# Side chains at a minibinder's interface with pantetheine-phosphate adenylyltransferase

The target is an archaeal pantetheine-phosphate adenylyltransferase.

Target sequence: MRKVVALGGTFDLFHRGHRLLLSFAASLGEKLIVGVTSDRFASGKNHSVEPFETRLNNVLSFLQERHVEFELFKLDDFAGPSVSLEEGTLLATSETLGNSILINNMRRGKGLHPLEILLAPLLEAEDSYPISSSRIRKGEIDEKGCLKKERKLKSISDNIS

Starting binder: ELIFKAGFKFILFDGNGKVTKIIEFIPSNEGIKDPEEAKELWLRQVETTLDEAIKKTKNESFRKALEKMKKAAKKKIESL

This is the structural model for those sequences.
């Protein structure tokens, strides 16, 4: 067991990949530090995200059902609590590995030792492609990674454009 | 769902980007049945995960670090 496991993310359209990642973190760490991006920081300009409160509450509710100590933080930039931790493990995915490297660069600039990084694989959907919020937003899969027809198909007969 | 049957390989890097450990996480009682098939699935996991990270990284020095991490992780899995 590690004393502290830290991870961050947007947790948009909370899905099975997020749940697996959080479950793994809870199995590794005595305490979790989980950063959830603010609406401003999460804005990629290409799409909207769920409101911060919704994304935070999904993470909160999930972790409350686990027997693990945790703290949640709102992230307005990459300067979360991980930059100043005395010790810990950064849990990353493909989406956050670059941020983990940035955190370690910032730690080095502060005279702190870089944290180890644990890279989690991407959880695959039914079609063997990764589960992602983008795919859920497009209607390709549901939050469990199951393939679905477009939302419009069930009422499409009169809505073809 | 082949990923669940082969488990997940989590790659531990030290603060300098060196692979120090690979941790297997099996979400069910299903284990690896064929070692060569499992190795192929793990290599695919590594490539998919690191290629997505590389694609999303805009900083050139970070991207170079990720390429080195990818090479090291593949080498470690090949040695298993």
């Amino acid at each position: 067991m590690r004393k502290v496991v830290a991870l961050g993310g947007t947790f948009d359209l909370f899905h099975r990949g997020h749940r697996l990642l959080l479950s793994f973190a809870a199995s590794l760490g005595e305490k979790l530090i989980v950063g959830v991006t603010s609406d401003r920081f999460a804005s990629g300009k290409n799409h909207s995200v769920e409101p911060f409160e919704t994304r935070l509450n999904n993470v909160l509710s999930f972790l409350q059902e686990r027997h693990v100590e945790f703290e949640l933080f709102k992230l307005d930039d990459f300067a979360g609590p991980s930059v100043s931790l005395e010790e810990g493990t950064l849990l990353a995915t493909s989406e956050t590995l670059g941020n983990s490297i940035l955190i370690n660069n910032m730690r080095r600039g502060k005279g702190l030792h870089p944290l180890e990084i644990l890279l989690a694989p991407l959880l695959e959907a039914e079609d063997s492609y990764p589960i992602s919020s983008s795919r859920i937003r497009k209607g390709e899969i549901d939050e469990k990674g199951c393939l679905k027809k477009e939302r419009k198909l069930k009422s499409i007969s009169d809505n073809i454009s | 769902e082949l990923i669940f049957k082969a488990g997940f390989k989590f790659i531990l890097f030290d603060g300098n980007g060196k692979v120090t450990k690979i941790i297997e996480f099996i979400p069910s009682n299903e284990g690896i049945k064929d070692p060569e098939e499992a190795k192929e699935l793990w290599l695919r996991q590594v490539e998919t995960t690191l290629d997505e990270a590389i694609k999303k990284t805009k900083n050139e020095s970070f991207r170079k670090a990720l390429e080195k991490m990818k090479k090291a992780a593949k080498k470690k899995i090949e040695s298993l």

All structures and binding effects described here come from computation, not from measurement.

## The binder's helices and first strand

The first candidate carries L50I/F62I. In the starting binder, L50 on the first helix rests against target L119, and F62 on the second helix meets target I101 and L102. The modelled interface improves greatly, and both edits enter the running best. I50 still touches L119, while I62 keeps the old partners and adds target G98. A compact aliphatic group may fit this target helix better than a ring, though this candidate cannot separate the edits.

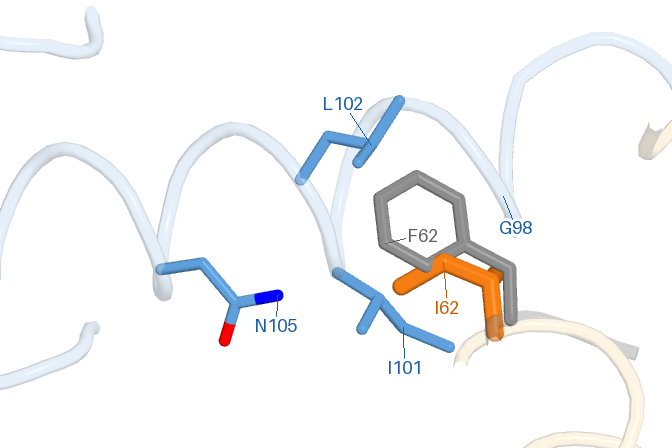
F62I beside target G98, I101, L102 and N105, with the old side chain gray, the new one orange and target residues blue. Each close-up shows one of several predicted models, with close polar atoms joined by dashes; a bond that most other predictions lack is treated as absent in the text.

Next, F10E replaces a ring on the binder's first strand that lies against target F24, L91, L118, A120 and P121. The modelled interface deteriorates sharply, so F10 stays. The binder sits differently, and E10 finds no lasting partner. Burying a carboxylate in this nonpolar patch probably costs too much.

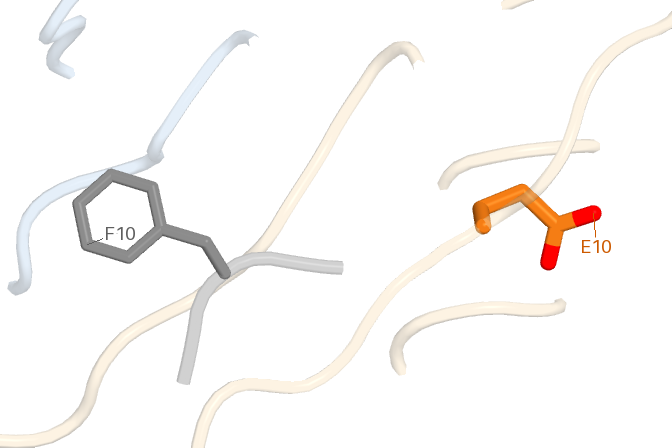
F10E, with the old binder laid onto the new pose.

Binder K9 only grazes target L119 and P121. With K9I, the modelled interface improves, and the edit is kept. I9 is just as peripheral, and the salt bridge from binder R44 to target E124 disappears, so the contacts do not explain the gain. Isoleucine's preference for strands may help.

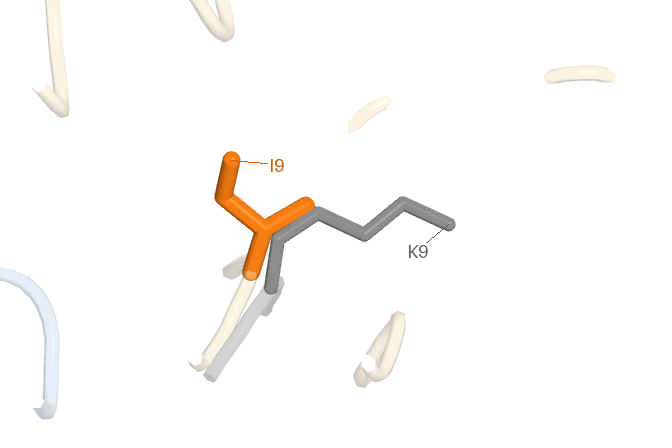
The K9I edit on the binder.

F10H/K56Q changes the binder ring in the patch around target F24, along with a lysine that leans on target E95. The modelled interface holds about level, and neither edit is adopted. H10 covers much the same surface, trading target L91 for L119, while Q56 only brushes target S94 and E95. A flat ring that can remain uncharged seems acceptable here.

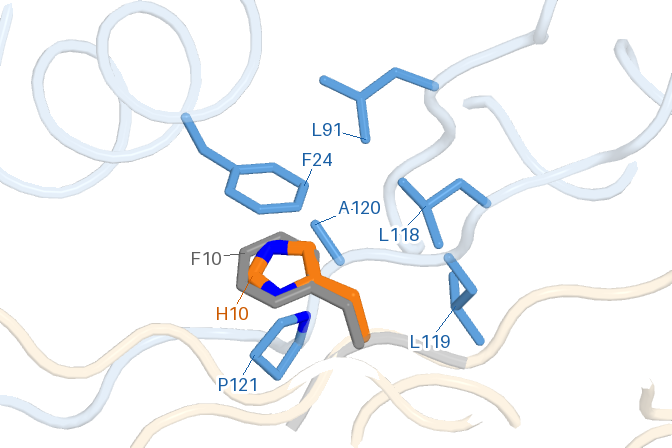
F10H among target F24, L91, L118, L119, A120 and P121.

## Around the target strand from E116 to A120

I50L restores the starting residue where binder I50 meets target L119. Little changes in the modelled interface, so I50 remains. L50 makes only light contact with target L97 and L119. This indifference suggests that F62I supplies most of the first candidate's gain.

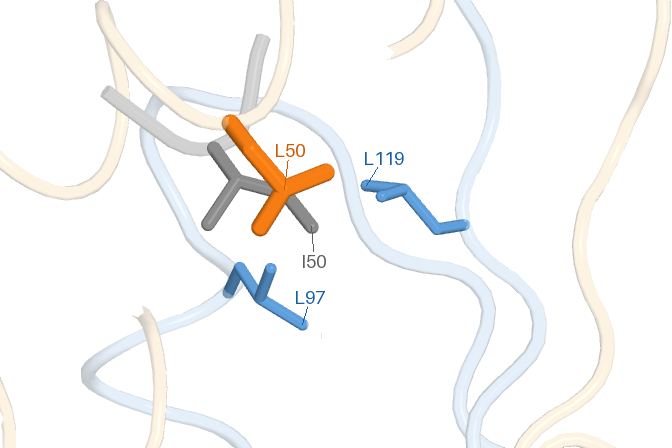
I50L near target L97 and L119.

In I9D/F10V, the edited binder residues are I9, at the fringe of target L119 and P121, and F10, in the nonpolar patch. A large deterioration of the modelled interface follows, and both edits are dropped. The binder shifts, D9 stays peripheral, and V10 keeps target F24, L118 and A120 but loses L91 and P121. Aspartate is a poor strand former and valine may fit awkwardly; either could be responsible.

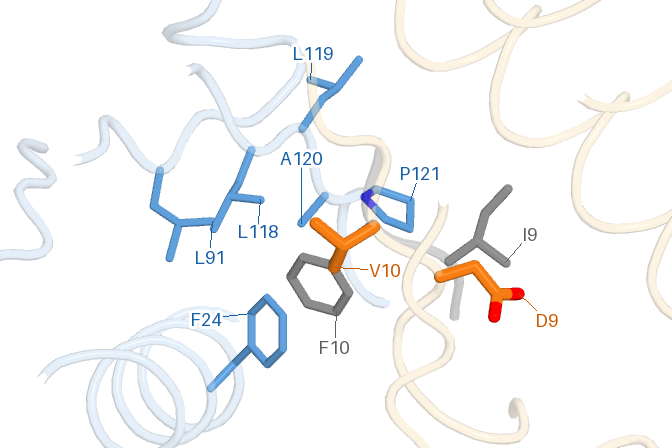
I9D/F10V with target F24, L91, L118, L119, A120 and P121.

L12A trims a binder side chain lying across target E116 and L118. The modelled interface is essentially unchanged, and the running best keeps L12. A12 touches only E116, but binder I23 now reaches target F24 and L118, which may compensate.

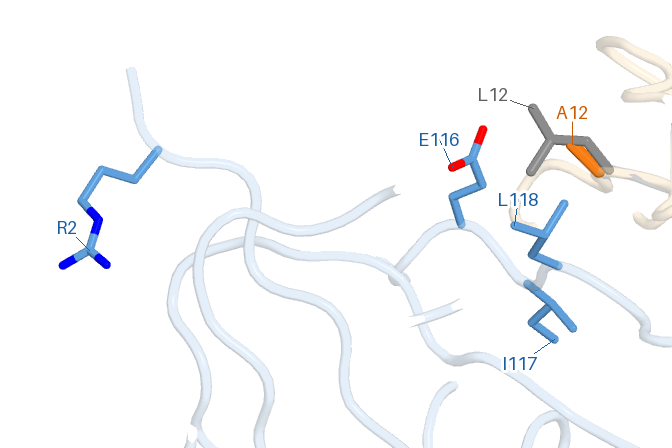
L12A beside target R2, E116, I117 and L118.

The next candidate is I9F/F13K. Binder I9 skims target L119 and P121, while binder F13 lies against L119 and shares a backbone hydrogen bond with target I117. Here the modelled interface deteriorates severely, and the pair is discarded. The binder cannot be placed reliably, leaving no new contacts to interpret. A charge beside nonpolar L119 is a plausible cause, but I9F may contribute.

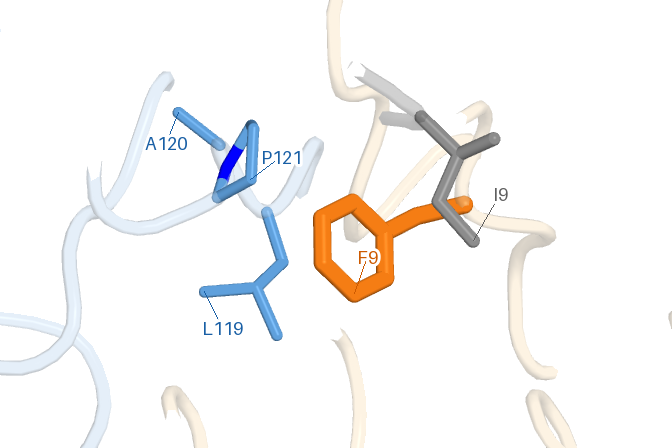
I9F laid onto the earlier design's pose, with target L119, A120 and P121.

T48Y/I50M alters the binder's first helix, where T48 just reaches target L122 and I50 contacts target L119. The modelled interface neither improves nor deteriorates appreciably, and the running best stands. Y48 brushes target L122, S128 and Y129, and M50 turns to target L97. The longer side chains apparently add little firm packing overall.

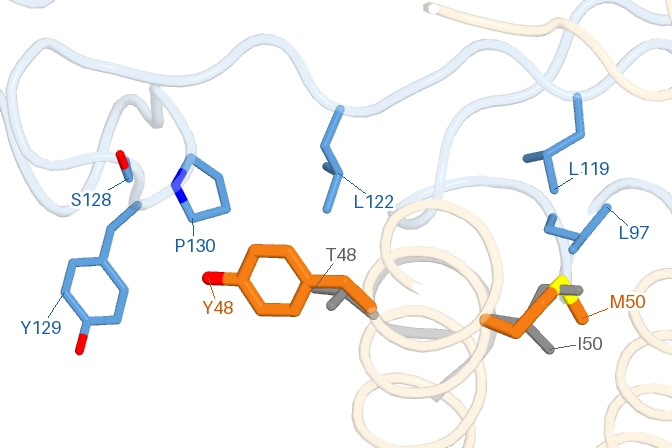
T48Y/I50M with target L97, L119, L122, S128, Y129 and P130.

F13E/N16W edits binder F13, paired with target I117 and touching L119, and binder N16, a loop residue hydrogen-bonded to target R108. The modelled interface deteriorates greatly, and neither edit is kept. In a shifted pose, W16 meets target N104, N105 and R108, but E13 has no stable contact and binder F10 leaves target F24 and L118. Disturbed strand pairing may outweigh whatever the tryptophan adds.

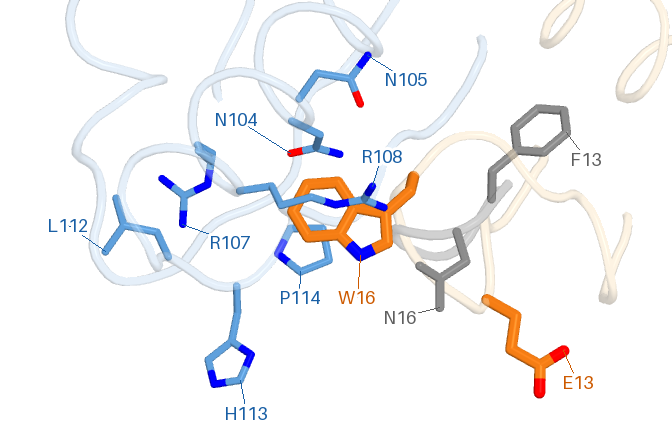
F13E/N16W with target N104, N105, R107, R108, L112, H113 and P114.

F10I puts a branched hydrocarbon where the binder's ring touches target F24, L91, L118, A120 and P121. The modelled interface deteriorates, so F10 is retained. Like valine, I10 keeps only F24, L118 and A120. Both residues branch next to the backbone, a shape that may sit poorly here even though it is nonpolar.

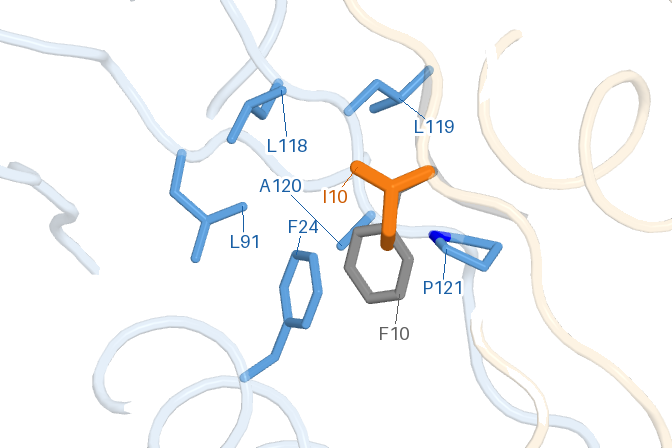
F10I among target F24, L91, L118, L119, A120 and P121.

Binder F13 and I50 both rest on target L119, and F13 also pairs with target I117. Under F13E/I50A, the modelled interface deteriorates steeply, and the edits are set aside. No dependable pose emerges. Each candidate with a charge at binder position 13 has fared badly, which casts suspicion on that charge, although a second edit always accompanies it.

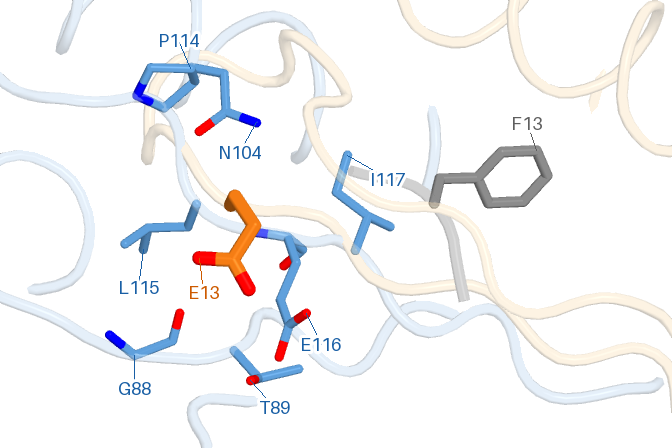
F13E laid onto the earlier design's pose, with target G88, T89, N104, P114, L115, E116 and I117.

## Near target F24 and P121

F8Q exchanges a binder ring that sits on target P121 for an amide. The modelled interface stays much the same, and F8 remains. Q8 still meets P121 and adds a hydrogen bond to the backbone of target L122. Such a bond may only repay the cost of taking its partners out of water.

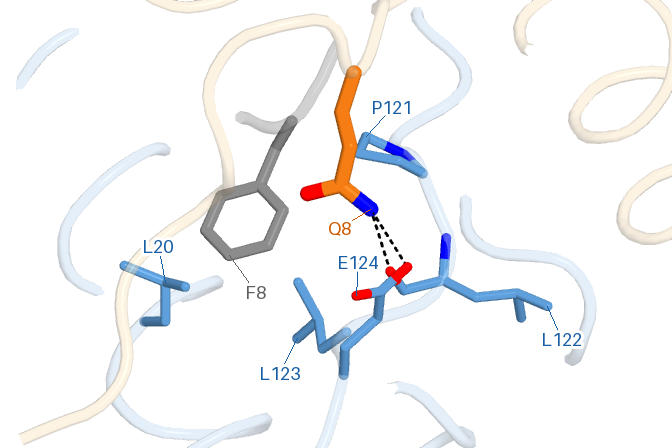
F8Q near target L20, P121, L122, L123 and E124.

F10D/G15V changes binder F10 in the nonpolar patch and binder G15, which makes a backbone hydrogen bond to target R108. The modelled interface deteriorates heavily, leaving the running best as it is. V15 loses steady contact, and D10 forms a salt bridge with target R2 but lies near the like-charged target E116. Binder I9 replaces I11 in pairing with target L119, and binder F13 loses its backbone bond. The strand seems to slip, perhaps to move the charge out of the patch, though G15V may share the blame.

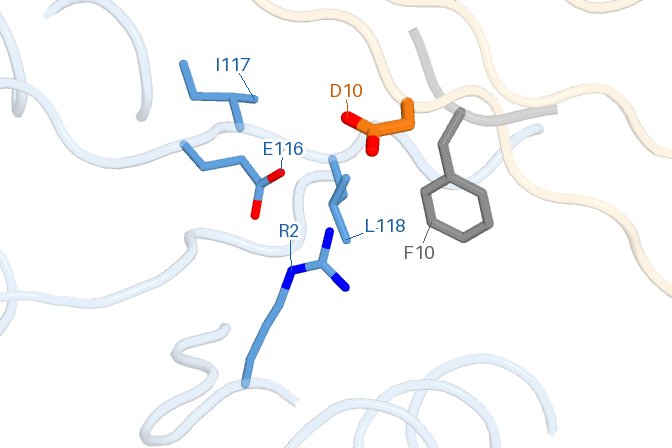
F10D with target R2, E116, I117 and L118, the old binder laid onto the new pose.

L2K/F10A edits binder L2, a loop residue with no regular target partner, and the ring spanning target F24, L91, L118, A120 and P121. The modelled interface improves, and both edits are carried forward. K2 also lacks a partner, while A10 retains F24, L118 and A120. On the binder's second strand, I23 gains F24 and L118, and F25 gains P121. A small, unbranched residue may let that strand settle closer, but neither edit is tested alone.

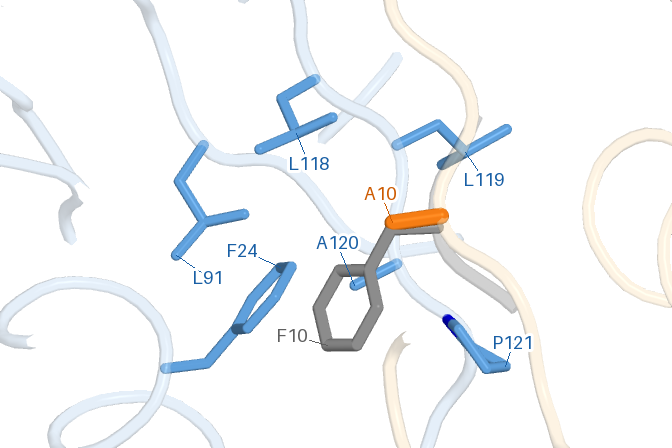
F10A among target F24, L91, L118, L119, A120 and P121.

## The binder's strands and the target's helices

With F13I, the residue replaced is the binder phenylalanine that pairs with target I117 and covers target L119. The modelled interface deteriorates, and F13 stays. I13 preserves the backbone bond but leans on I117 instead of L119, while binder A65 and M69 lose target I101. The ring probably offers a reach and shape that isoleucine lacks.

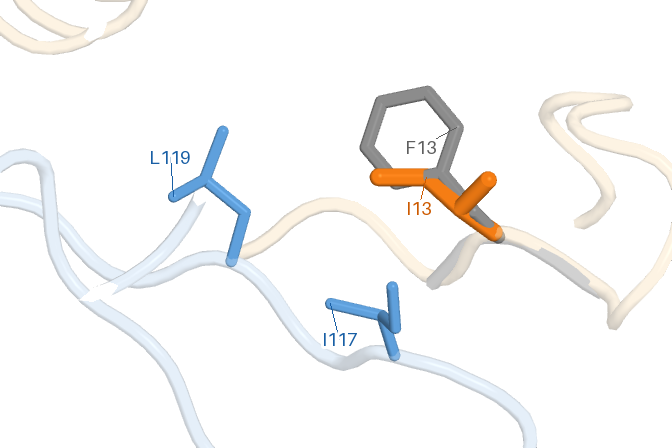
F13I beside target I117 and L119.

F25A/K56L removes a binder ring lying over target L20, F24, A120 and P121, plus the lysine next to target E95. There is a severe deterioration in the modelled interface, and both edits are rejected. The binder has no trustworthy placement. Losing the ring's broad nonpolar cover is the likelier cause, since glutamine at binder position 56 appears tolerated, but K56L cannot be cleared.

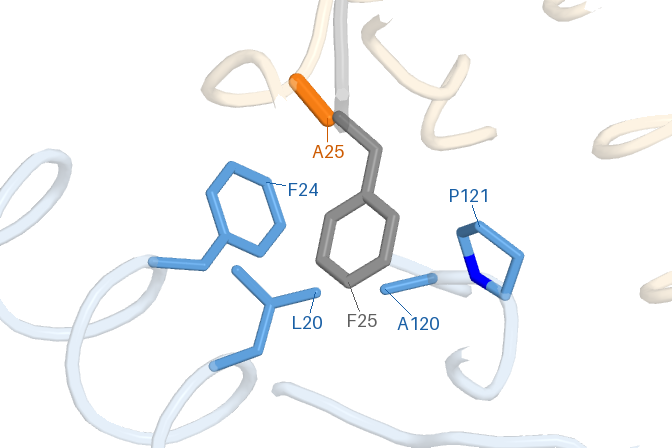
F25A with target L20, F24, A120 and P121.

A65L enlarges a residue on the binder's second helix that touches target I101. The modelled interface comes out about even, so A65 is kept. L65 also meets I101, while binder M69 loses it, suggesting that one contact merely substitutes for another.

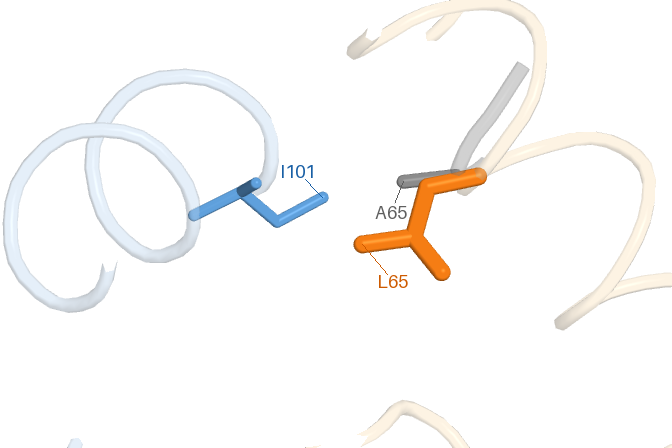
A65L next to target I101.

## The whole interface

The overall best design carries L2K/K9I/F10A/L50I/F62I. Its modelled interface is greatly improved over the start and is predicted with confidence.

Final binder: EKIFKAGFIAILFDGNGKVTKIIEFIPSNEGIKDPEEAKELWLRQVETTIDEAIKKTKNESIRKALEKMKKAAKKKIESL

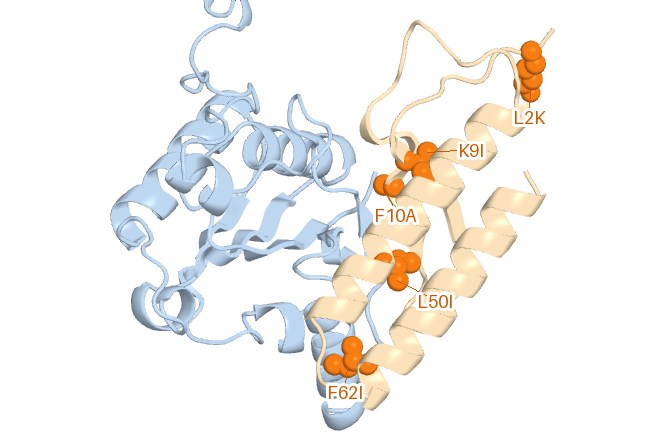
The final complex, with the target pale blue, the binder pale orange and side chains that differ from the start as orange spheres.

The predictions favor a binder strand whose backbone pairs with target L119 and I117 through binder I11 and F13, with nonpolar packing on either side. Binder I23 and F25 cover the region around target F24, while binder I62, A65, L66 and M69 gather around target I101.

On the binder, the favored side chains are phenylalanine at 13 and probably 25, and isoleucine at 9 and probably 62. Position 10 does best with alanine, seen only alongside L2K, and also accepts phenylalanine or, apparently, histidine. Positions 8, 12, 48, 50 and 65 tolerate some variation. The predictions argue against an acid or a side chain branched next to the backbone at 10 and, less certainly, against a charge at 13 or loss of the ring at 25.